# Walking an antibody across the SpoVG surface, one swap at a time

The surface our antibody covers is a patch where a strand edge, a short helix and a few loops meet, with greasy spots set among charged ones. It belongs to the septation protein SpoVG from an unclassified Rhizobium. Everything here, structures and rankings alike, was computed; nothing was measured at the bench.

The target sequence: MKVIHIQRVPAQPGKAIRALACFDLEFSADVRMFGLKLMAAPDGRRIVYAPSANGGRRLATFSPELSATIADIANSELERAKNSHGSNPRL

The starting antibody, heavy and light variable domains: VH: EVQLQQSGAELVKPGASVKISCKASGYTFTKYFMNWVKQSRGKSLEWIGYIDPGNGNTNYNQRFKGKATLTVDKSSSTAYIQLNSLTSEDSAVYYCARTLSKRYYAMLYWGQGTSVTVSS VL: DIVMTQTTSSLSASLGDRVTISCRASQDVFDLLNWYQQKPDGTVKLLLYYAFALASGVPSRFSGSGSGTDYSLTISNLEPEDIATYYCQQDFSGLQTFGGGTKLEIK

The two are predicted to dock like this:
């Protein structure tokens, strides 16, 4: 299971919960999922939102164990992308 | 299989302390938070707090600071709640409950409950 | 603290009915809302987490809906074992709070 594409979402002033990134996930060799969000709760927890339809309806749910795994993978990938671009801009 | 086995019922006098145990089995004790929940007779569930068994860090409901102390013994996979300076308002059933994960605080596995009766 | 309100404290329904139990939060909890079943013997079971996700082993006749401050638990095709008290609970703030409960009785 790996992140296919991840894009940082700019901080939204005054929001209690905020999106950190939007990402796409290769769940398995046979399944890809697009339009997930990595969210930050006020207590610092990282939470994964499944893709939503245009009416806000959730298109999937995850077991708690799977949700935690996806959040860890997405957060690690977000930190890797930050380090490869933002931590050393000597180009 | 996951089990949370709590210690037996307690009958205690006002002003005393009590310590309730919750022995966990069937999973990695340090991977999940352990909650404690109070339920007075005929009333709703009331969250007391949780403890991270991995490092001993706690998060308390403000109403129970000074009343309750949460601890763990990692070697025996056992969580404890100590209730101090007991009054009749502390008479309740006390549950331990393990989270789904350290990210989702929903309480998936519950102990059988321990009745505490504080009588003059 | 985030106050969780279940305005219906007790509810009677017939076997096979569709029952909806409401829960309101004093502020947006962003779907970090859970539902529990407490049987008359005191046994507590997680039904739903993240507002919509069924816990393992929970029958599909249980479902969740809502967003923001307003959430609901629906039981389709009510069965005798559904006699219980139902609690909502938020875990958004890390300082967790329960609703007052809704006691479900079968006529």
């Amino acid at each position: 299971m790996k992140v296919i594409h991840i894009q940082r979402v700019p901080a939204q002033p005054g929001k209690a919960i905020r999106a950190l990134a939007c990402f796409d996930l290769e769940f398995s060799a046979d399944v890809r999922m697009f339009g997930l969000k990595l969210m930050a709760a006020p207590d610092g927890r990282r939470i994964v939102y499944a893709p939503s339809a245009n009416g806000g309806r959730r298109l999937a749910t995850f077991s708690p164990e799977l949700s935690a795994t996806i959040a860890d993978i997405a957060n690690s990938e977000l930190e890797r992308a930050k380090n490869s671009h933002g931590s050393n801009p000597r180009l | 299989e996951v089990q949370l086995q709590q210690s037996g019922a307690e009958l205690v006098k006002p002003g005393a302390s009590v310590k309730i145990s919750c022995k966990a089995s069937g999973y990695t004790f340090t991977k999940y938070f352990m909650n404690w929940v109070k339920q007075s007779r005929g009333k709703s569930l009331e969250w007391i707090g949780y403890i991270d068994p991995g490092n001993g860090n706690t998060n308390y409901n403000q109403r129970f600071k000074g009343k309750a102390t949460l601890t763990v013994d990692k070697s025996s996979s056992t969580a404890y709640i100590q209730l101090n300076s007991l009054t009749s308002e502390d008479s309740a059933v006390y549950y331990c409950a393990r989270t789904l994960s350290k990210r989702y605080y929903a309480m998936l596995y519950w102990g059988q409950g321990t009745s505490v009766t504080v009588s003059s | 603290d985030i106050v969780m309100t279940q305005t219906t404290s007790s509810l009677s329904a017939s076997l096979g009915d569709r029952v909806t139990i409401s829960c309101r939060a004093s502020q947006d909890v962003f779907d970090l809302l859970n539902w529990y079943q407490q049987k008359p013997d005191g046994t507590v079971k997680l039904l739903l987490y993240y507002a919509f996700a069924l816990a393992s082993g929970v029958p599909s006749r249980f479902s969740g809906s809502g967003s923001g401050t307003d959430y609901s638990l629906t039981i389709s095709n009510l069965e005798p074992e559904d006699i219980a008290t139902y609690y909502c609970q938020q875990d958004f703030s890390g300082l967790q709070t329960f609703g007052g409960g809704t006691k479900l009785e079968i006529k």

Residues are numbered straight along each chain, not by an antibody scheme. On the target, the strand supplied Arg45 to Tyr49, the helix Pro64 to Asp72, and the loops Ala16, Ile17, Pro42, Asp43, Arg58 and Thr61 to Ser63. In the starting model, heavy CDR3 lay over the strand and helix, while the light chain reached the strand and loops. Each step was compared with the template, meaning the best design so far.

## Step 1: light Asp31 to leucine

Light aspartate 31 to leucine ranked worse. This CDR1 residue had formed a salt bridge with the target's Arg58. Leucine has no charge to offer an arginine, which probably hurt, although the model could not place the new side chain reliably. The template stayed as it was.

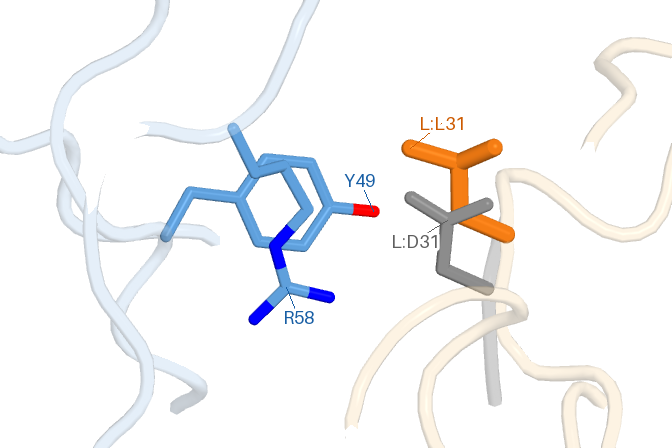
Light Asp31 to leucine, with the old side chain in gray, the new one in orange, and the target's Tyr49 and Arg58 in blue. Throughout, dashed lines are the polar contacts of just the one model drawn; the description keeps to bonds found in a majority of the models.

## Step 2: heavy Arg103 to histidine

Heavy arginine 103 to histidine ranked about level, so the template was kept. In CDR3, the arginine had bridged to the target's Asp72, lain against Arg46 and Ala71, and hydrogen-bonded to the backbone of Arg46 and Ala68. Its own backbone also bonded to Arg45. Histidine only grazed Arg45, Arg46 and Ile47. The contacts alone don't explain how so much could go at so little cost.

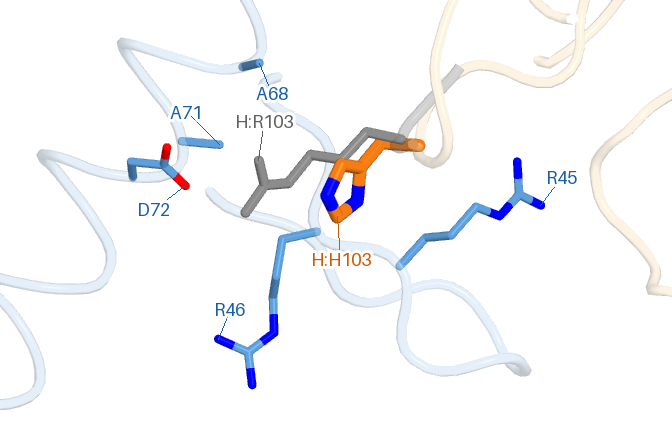
Heavy Arg103 to histidine, beside the target's Arg45, Arg46, Ala68, Ala71 and Asp72.

## Step 3: heavy Arg103 to histidine, light Leu32 to phenylalanine

Heavy arginine 103 to histidine came back, joined by light leucine 32 to phenylalanine, and the pair ranked worse. Light Leu32, in CDR1, had rested on the target's Ile47. Neither new side chain settled into a trustworthy position. Since the histidine alone had ranked level, suspicion falls on the bulkier phenylalanine, or on the combination. The template was unchanged.

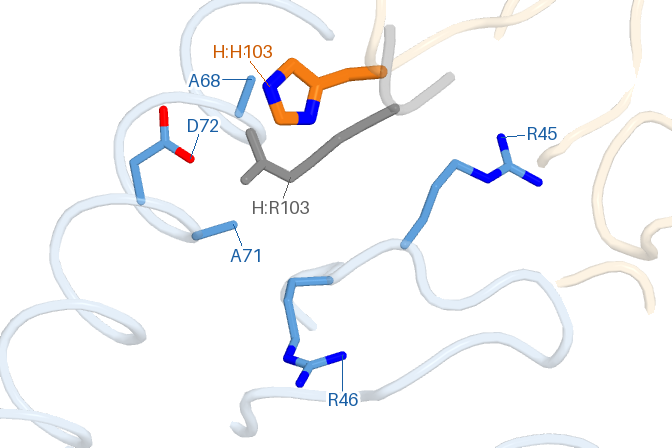
Heavy Arg103 to histidine in the double swap, with the target's Arg45, Arg46, Ala68, Ala71 and Asp72.

## Step 4: light Tyr50 to leucine

Light tyrosine 50 to leucine ranked better and became the new template. The CDR2 tyrosine had touched the target's Ile47 and Tyr49, and its side chain had bonded to the backbone of Val48. Leucine kept only the contact with Tyr49. On paper that is a loss, so the listed contacts don't account for the gain.

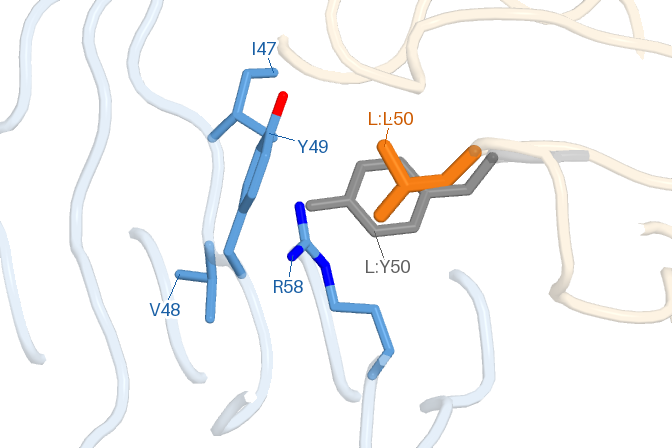
Light Tyr50 to leucine, near the target's Ile47, Val48, Tyr49 and Arg58.

## Step 5: heavy Tyr104 to asparagine, light Phe92 to tyrosine

Two CDR3 swaps came together, heavy tyrosine 104 to asparagine and light phenylalanine 92 to tyrosine, and they ranked worse. Heavy Tyr104 had covered the target's Ile47 and Ser67 and bonded to the backbone of Val48; asparagine merely brushed Arg45. Light Tyr92 held the same neighbors as phenylalanine: Ala16, Ile17 and Pro42. Heavy Arg103 also lost its bonds to Arg45 and to the backbone of Arg46. The small, polar asparagine looks the likelier problem, but the pair was never separated. The template held.

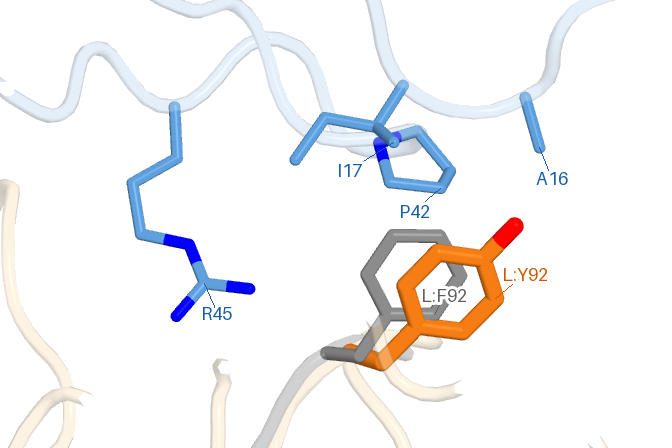
Light Phe92 to tyrosine, with the target's Ala16, Ile17, Pro42 and Arg45.

## Step 6: heavy Ser101 to asparagine, light Leu32 to arginine, light Phe92 to tyrosine

This triple swap, heavy serine 101 to asparagine, light leucine 32 to arginine and light phenylalanine 92 to tyrosine, ranked far worse. Heavy Ser101 had only skimmed the target's Ala68, whereas light Leu32 sat on Ile47. None of the replacements had a dependable position. An arginine facing a greasy isoleucine is a plausible culprit, but no single swap can be blamed. The template stood.

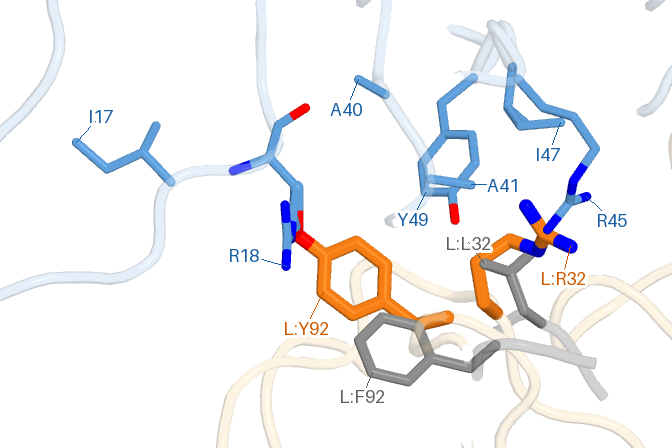
Light Phe92 to tyrosine and light Leu32 to arginine, around the target's Ile17, Arg18, Ala40, Ala41, Arg45, Ile47 and Tyr49.

## Step 7: light Asp91 to isoleucine, light Phe92 to methionine

Light aspartate 91 to isoleucine and light phenylalanine 92 to methionine, neighbors in CDR3, together ranked worse. Isoleucine kept the backbone bond to the target's Arg45 but gave up aspartate's salt bridge there. Methionine still met Ala16 and Pro42, lost Ile17, and gained a backbone bond to Arg45. Heavy Arg103 lost its own backbone bond to that residue. With two swaps at once, the cause stays open, and the template was retained.

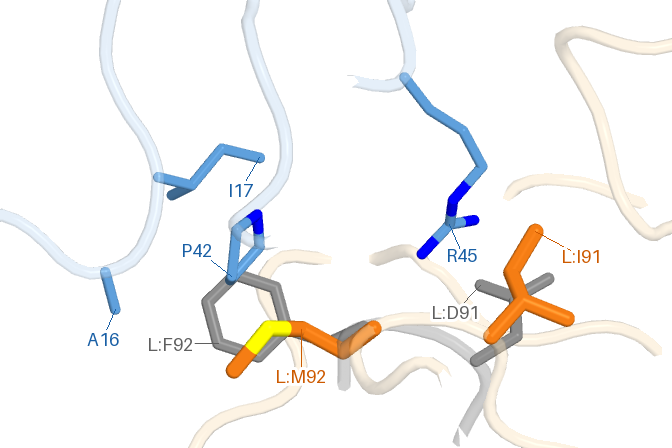
Light Phe92 to methionine and light Asp91 to isoleucine, with the target's Ala16, Ile17, Pro42 and Arg45.

## Step 8: heavy Tyr105 to phenylalanine

Heavy tyrosine 105 to phenylalanine ranked worse. This swap removes one hydroxyl, and with it went the hydrogen bond to the target's Asp43; the ring still lay on Arg45. Elsewhere, light Tyr49 gained a bond to Ser67, while heavy Arg103 lost its backbone bond to Arg45. These mixed changes don't settle the reason. The template did not change.

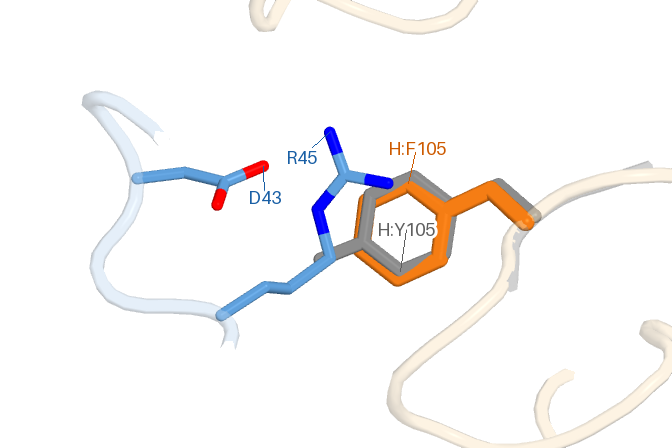
Heavy Tyr105 to phenylalanine, beside the target's Asp43 and Arg45.

## Step 9: light Asp91 to glycine

Light aspartate 91 to glycine ranked about level. Glycine has no side chain, so the salt bridge to the target's Arg45 vanished, though the backbone bond survived. New contacts appeared: heavy Tyr105 bonded to Arg45, heavy Arg103 reached Asn75, and light Tyr49 touched Ser63. Perhaps these made up the loss. The template was left alone.

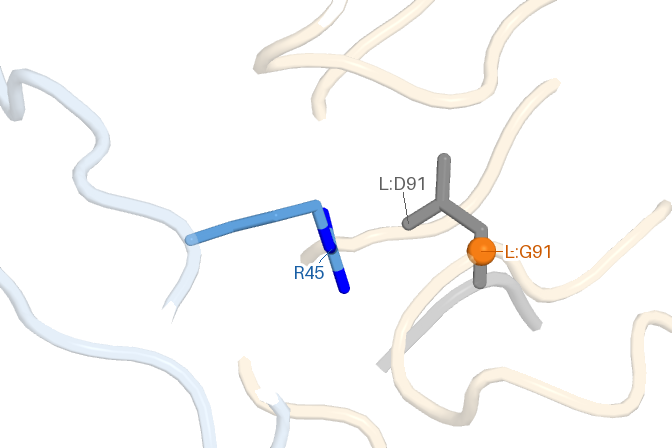
Light Asp91 to glycine, at the target's Arg45.

## Step 10: heavy Ser101 to glycine, heavy Tyr104 to isoleucine, light Leu32 to tyrosine

Heavy serine 101 to glycine, heavy tyrosine 104 to isoleucine and light leucine 32 to tyrosine ranked far worse as a set. Both heavy Tyr104 and light Leu32 had been resting on the target's Ile47, so two supports of one spot changed together. No new side chain was placed with confidence, and the shares of blame can't be divided. The template remained.

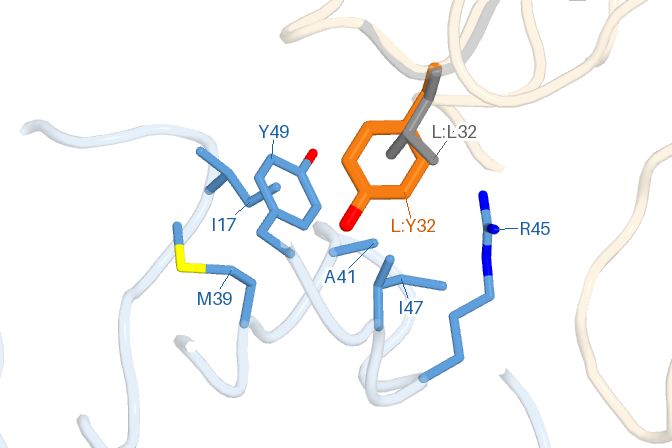
Light Leu32 to tyrosine, laid onto the earlier design's pose, near the target's Ile17, Met39, Ala41, Arg45, Ile47 and Tyr49.

## Step 11: heavy Arg103 to histidine, light Asp91 to glutamate

Heavy arginine 103 to histidine returned, now with light aspartate 91 to glutamate, and the pair ranked far better. Both joined light Leu50 in the template. Histidine kept the bonds to the target's Arg45 and to the backbone of Arg46, giving up Ala71 and the salt bridge to Asp72. Glutamate, one carbon longer with the same charge, preserved both links to Arg45. Heavy Tyr105 gained a bond to Arg45, and light Tyr49 now touched and bonded to Ser67. Those additions may have helped; the glutamate was not tested alone.

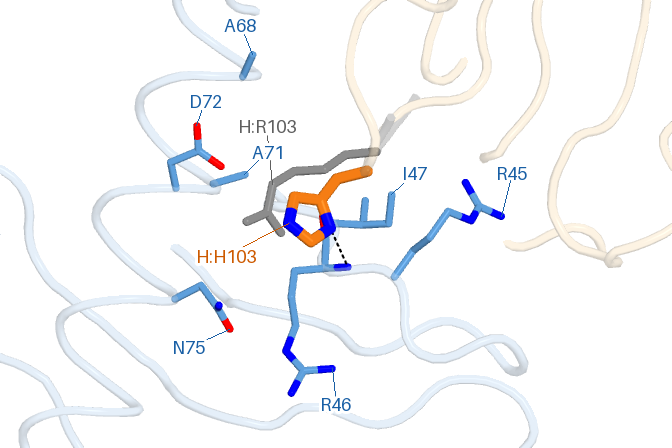
Heavy Arg103 to histidine, with the target's Arg45, Arg46, Ile47, Ala68, Ala71, Asp72 and Asn75.

## Step 12: heavy Tyr105 to phenylalanine, light Leu50 to tyrosine, light Phe92 to valine

Heavy tyrosine 105 to phenylalanine, light leucine 50 back to tyrosine, and light phenylalanine 92 to valine ranked far worse together. Phenylalanine lost the bonds to the target's Asp43 and Arg45. Valine traded Ala16 and Pro42 for Ile17, and light Tyr49 let go of Ser67 and the backbone of Ser63. Valine's smaller surface may have contributed, but the swaps were not isolated. The template was kept.

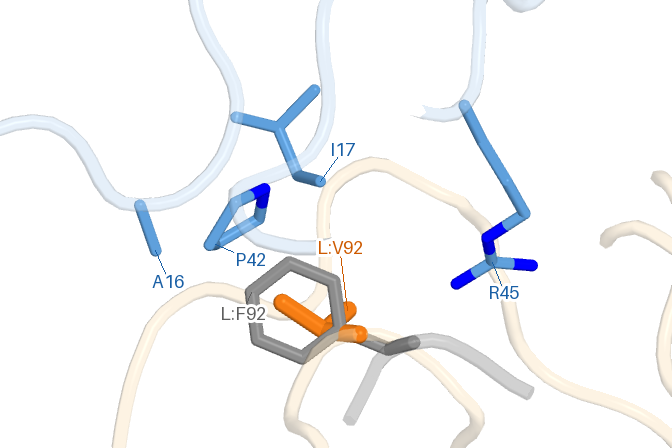
Light Phe92 to valine, near the target's Ala16, Ile17, Pro42 and Arg45.

## Step 13: heavy Tyr105 to isoleucine, light Ala55 to serine, light Ser56 to asparagine

Heavy tyrosine 105 to isoleucine, light alanine 55 to serine and light serine 56 to asparagine ranked far better, and all three entered the template. Isoleucine stayed against the target's Arg45 without tyrosine's bonds to Asp43 and Arg45, so those bonds were evidently not indispensable. Ser55 still just skimmed Pro64. Asn56 kept the bond to Glu65 and added contact with Pro64, while heavy Tyr104 reached Ala71. The longer asparagine may have helped, but credit belongs to the trio.

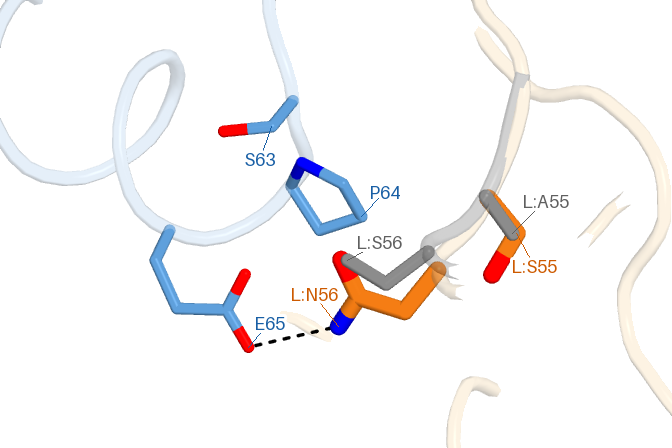
Light Ser56 to asparagine and light Ala55 to serine, beside the target's Ser63, Pro64 and Glu65.

## Step 14: light Leu50 to arginine

Light leucine 50 to arginine ranked far worse. Arginine bonded to the backbone of the target's Val48 and lay on Tyr49, but it left Ile47 and brought its positive charge close to Arg58. Repulsion between like charges is the likely reason. Heavy Leu108 also lost Pro64. The template kept its leucine.

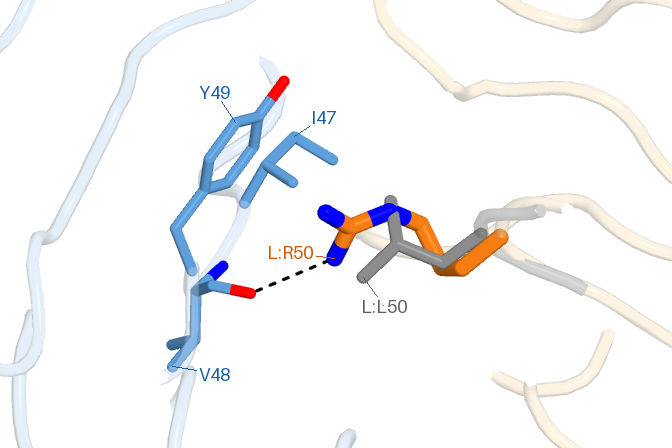
Light Leu50 to arginine, with the target's Ile47, Val48 and Tyr49.

## Step 15: heavy Tyr104 to leucine

Heavy tyrosine 104 to leucine ranked worse. Leucine held on to the target's Ile47 but lost Ser67, Ala68, Ala71 and the bond to the backbone of Val48. It is smaller and has no hydroxyl, which fits those losses. Heavy His103 gained Arg45, but light Tyr49 lost its bond to Ser67 and light Leu50 its contact with Ile47. The template stood.

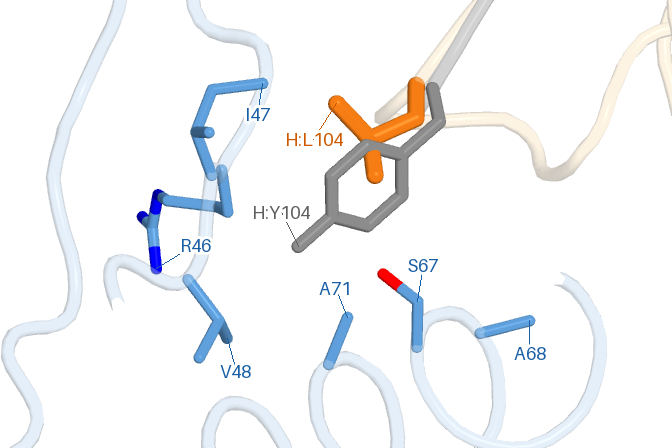
Heavy Tyr104 to leucine, among the target's Arg46, Ile47, Val48, Ser67, Ala68 and Ala71.

## The design we ended with

The overall best was the template from step 13, which ranked far better than the start. It carried heavy His103 and Ile105, and light Leu50, Ser55, Asn56 and Glu91.

The final design: VH: EVQLQQSGAELVKPGASVKISCKASGYTFTKYFMNWVKQSRGKSLEWIGYIDPGNGNTNYNQRFKGKATLTVDKSSSTAYIQLNSLTSEDSAVYYCARTLSKHYIAMLYWGQGTSVTVSS VL: DIVMTQTTSSLSASLGDRVTISCRASQDVFDLLNWYQQKPDGTVKLLLYLAFALSNGVPSRFSGSGSGTDYSLTISNLEPEDIATYYCQQEFSGLQTFGGGTKLEIK

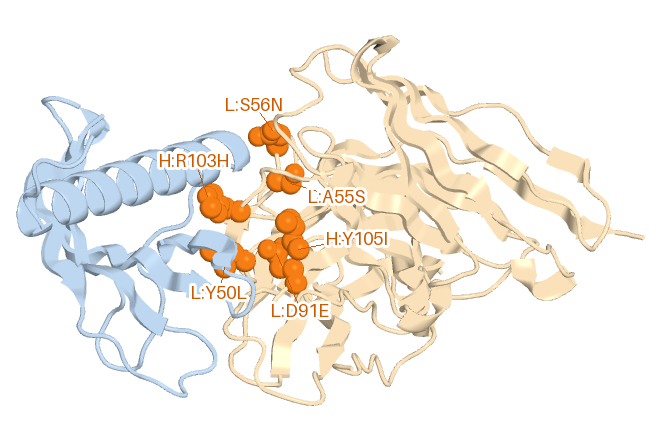
The whole final complex, target in pale blue and binder in pale orange, with the side chains that differ from the start as orange spheres.

## What this target wants from a binder

The predictions favor a large aromatic with a hydroxyl at heavy 104, spanning the target's Ile47 and the helix beside it; leucine alone fell short there. At light 50 they favor a modest, greasy side chain and warn against positive charge near Arg58. That same arginine rewards a negative charge at light 31.

Opposite Arg45, light 91 did well with glutamate, though only alongside heavy His103, and glycine ranked level, so the salt bridge looks useful rather than essential. Heavy 103 tolerated histidine. Heavy 105 is subtler: phenylalanine alone ranked worse, while isoleucine succeeded in company. Asparagine at light 56, meeting Pro64 and Glu65, shares that same uncertain credit.

Leucine at light 32 and phenylalanine at light 92 are best left in place for now. Every replacement there ranked worse, but always with other swaps alongside, so that advice is caution, not proof.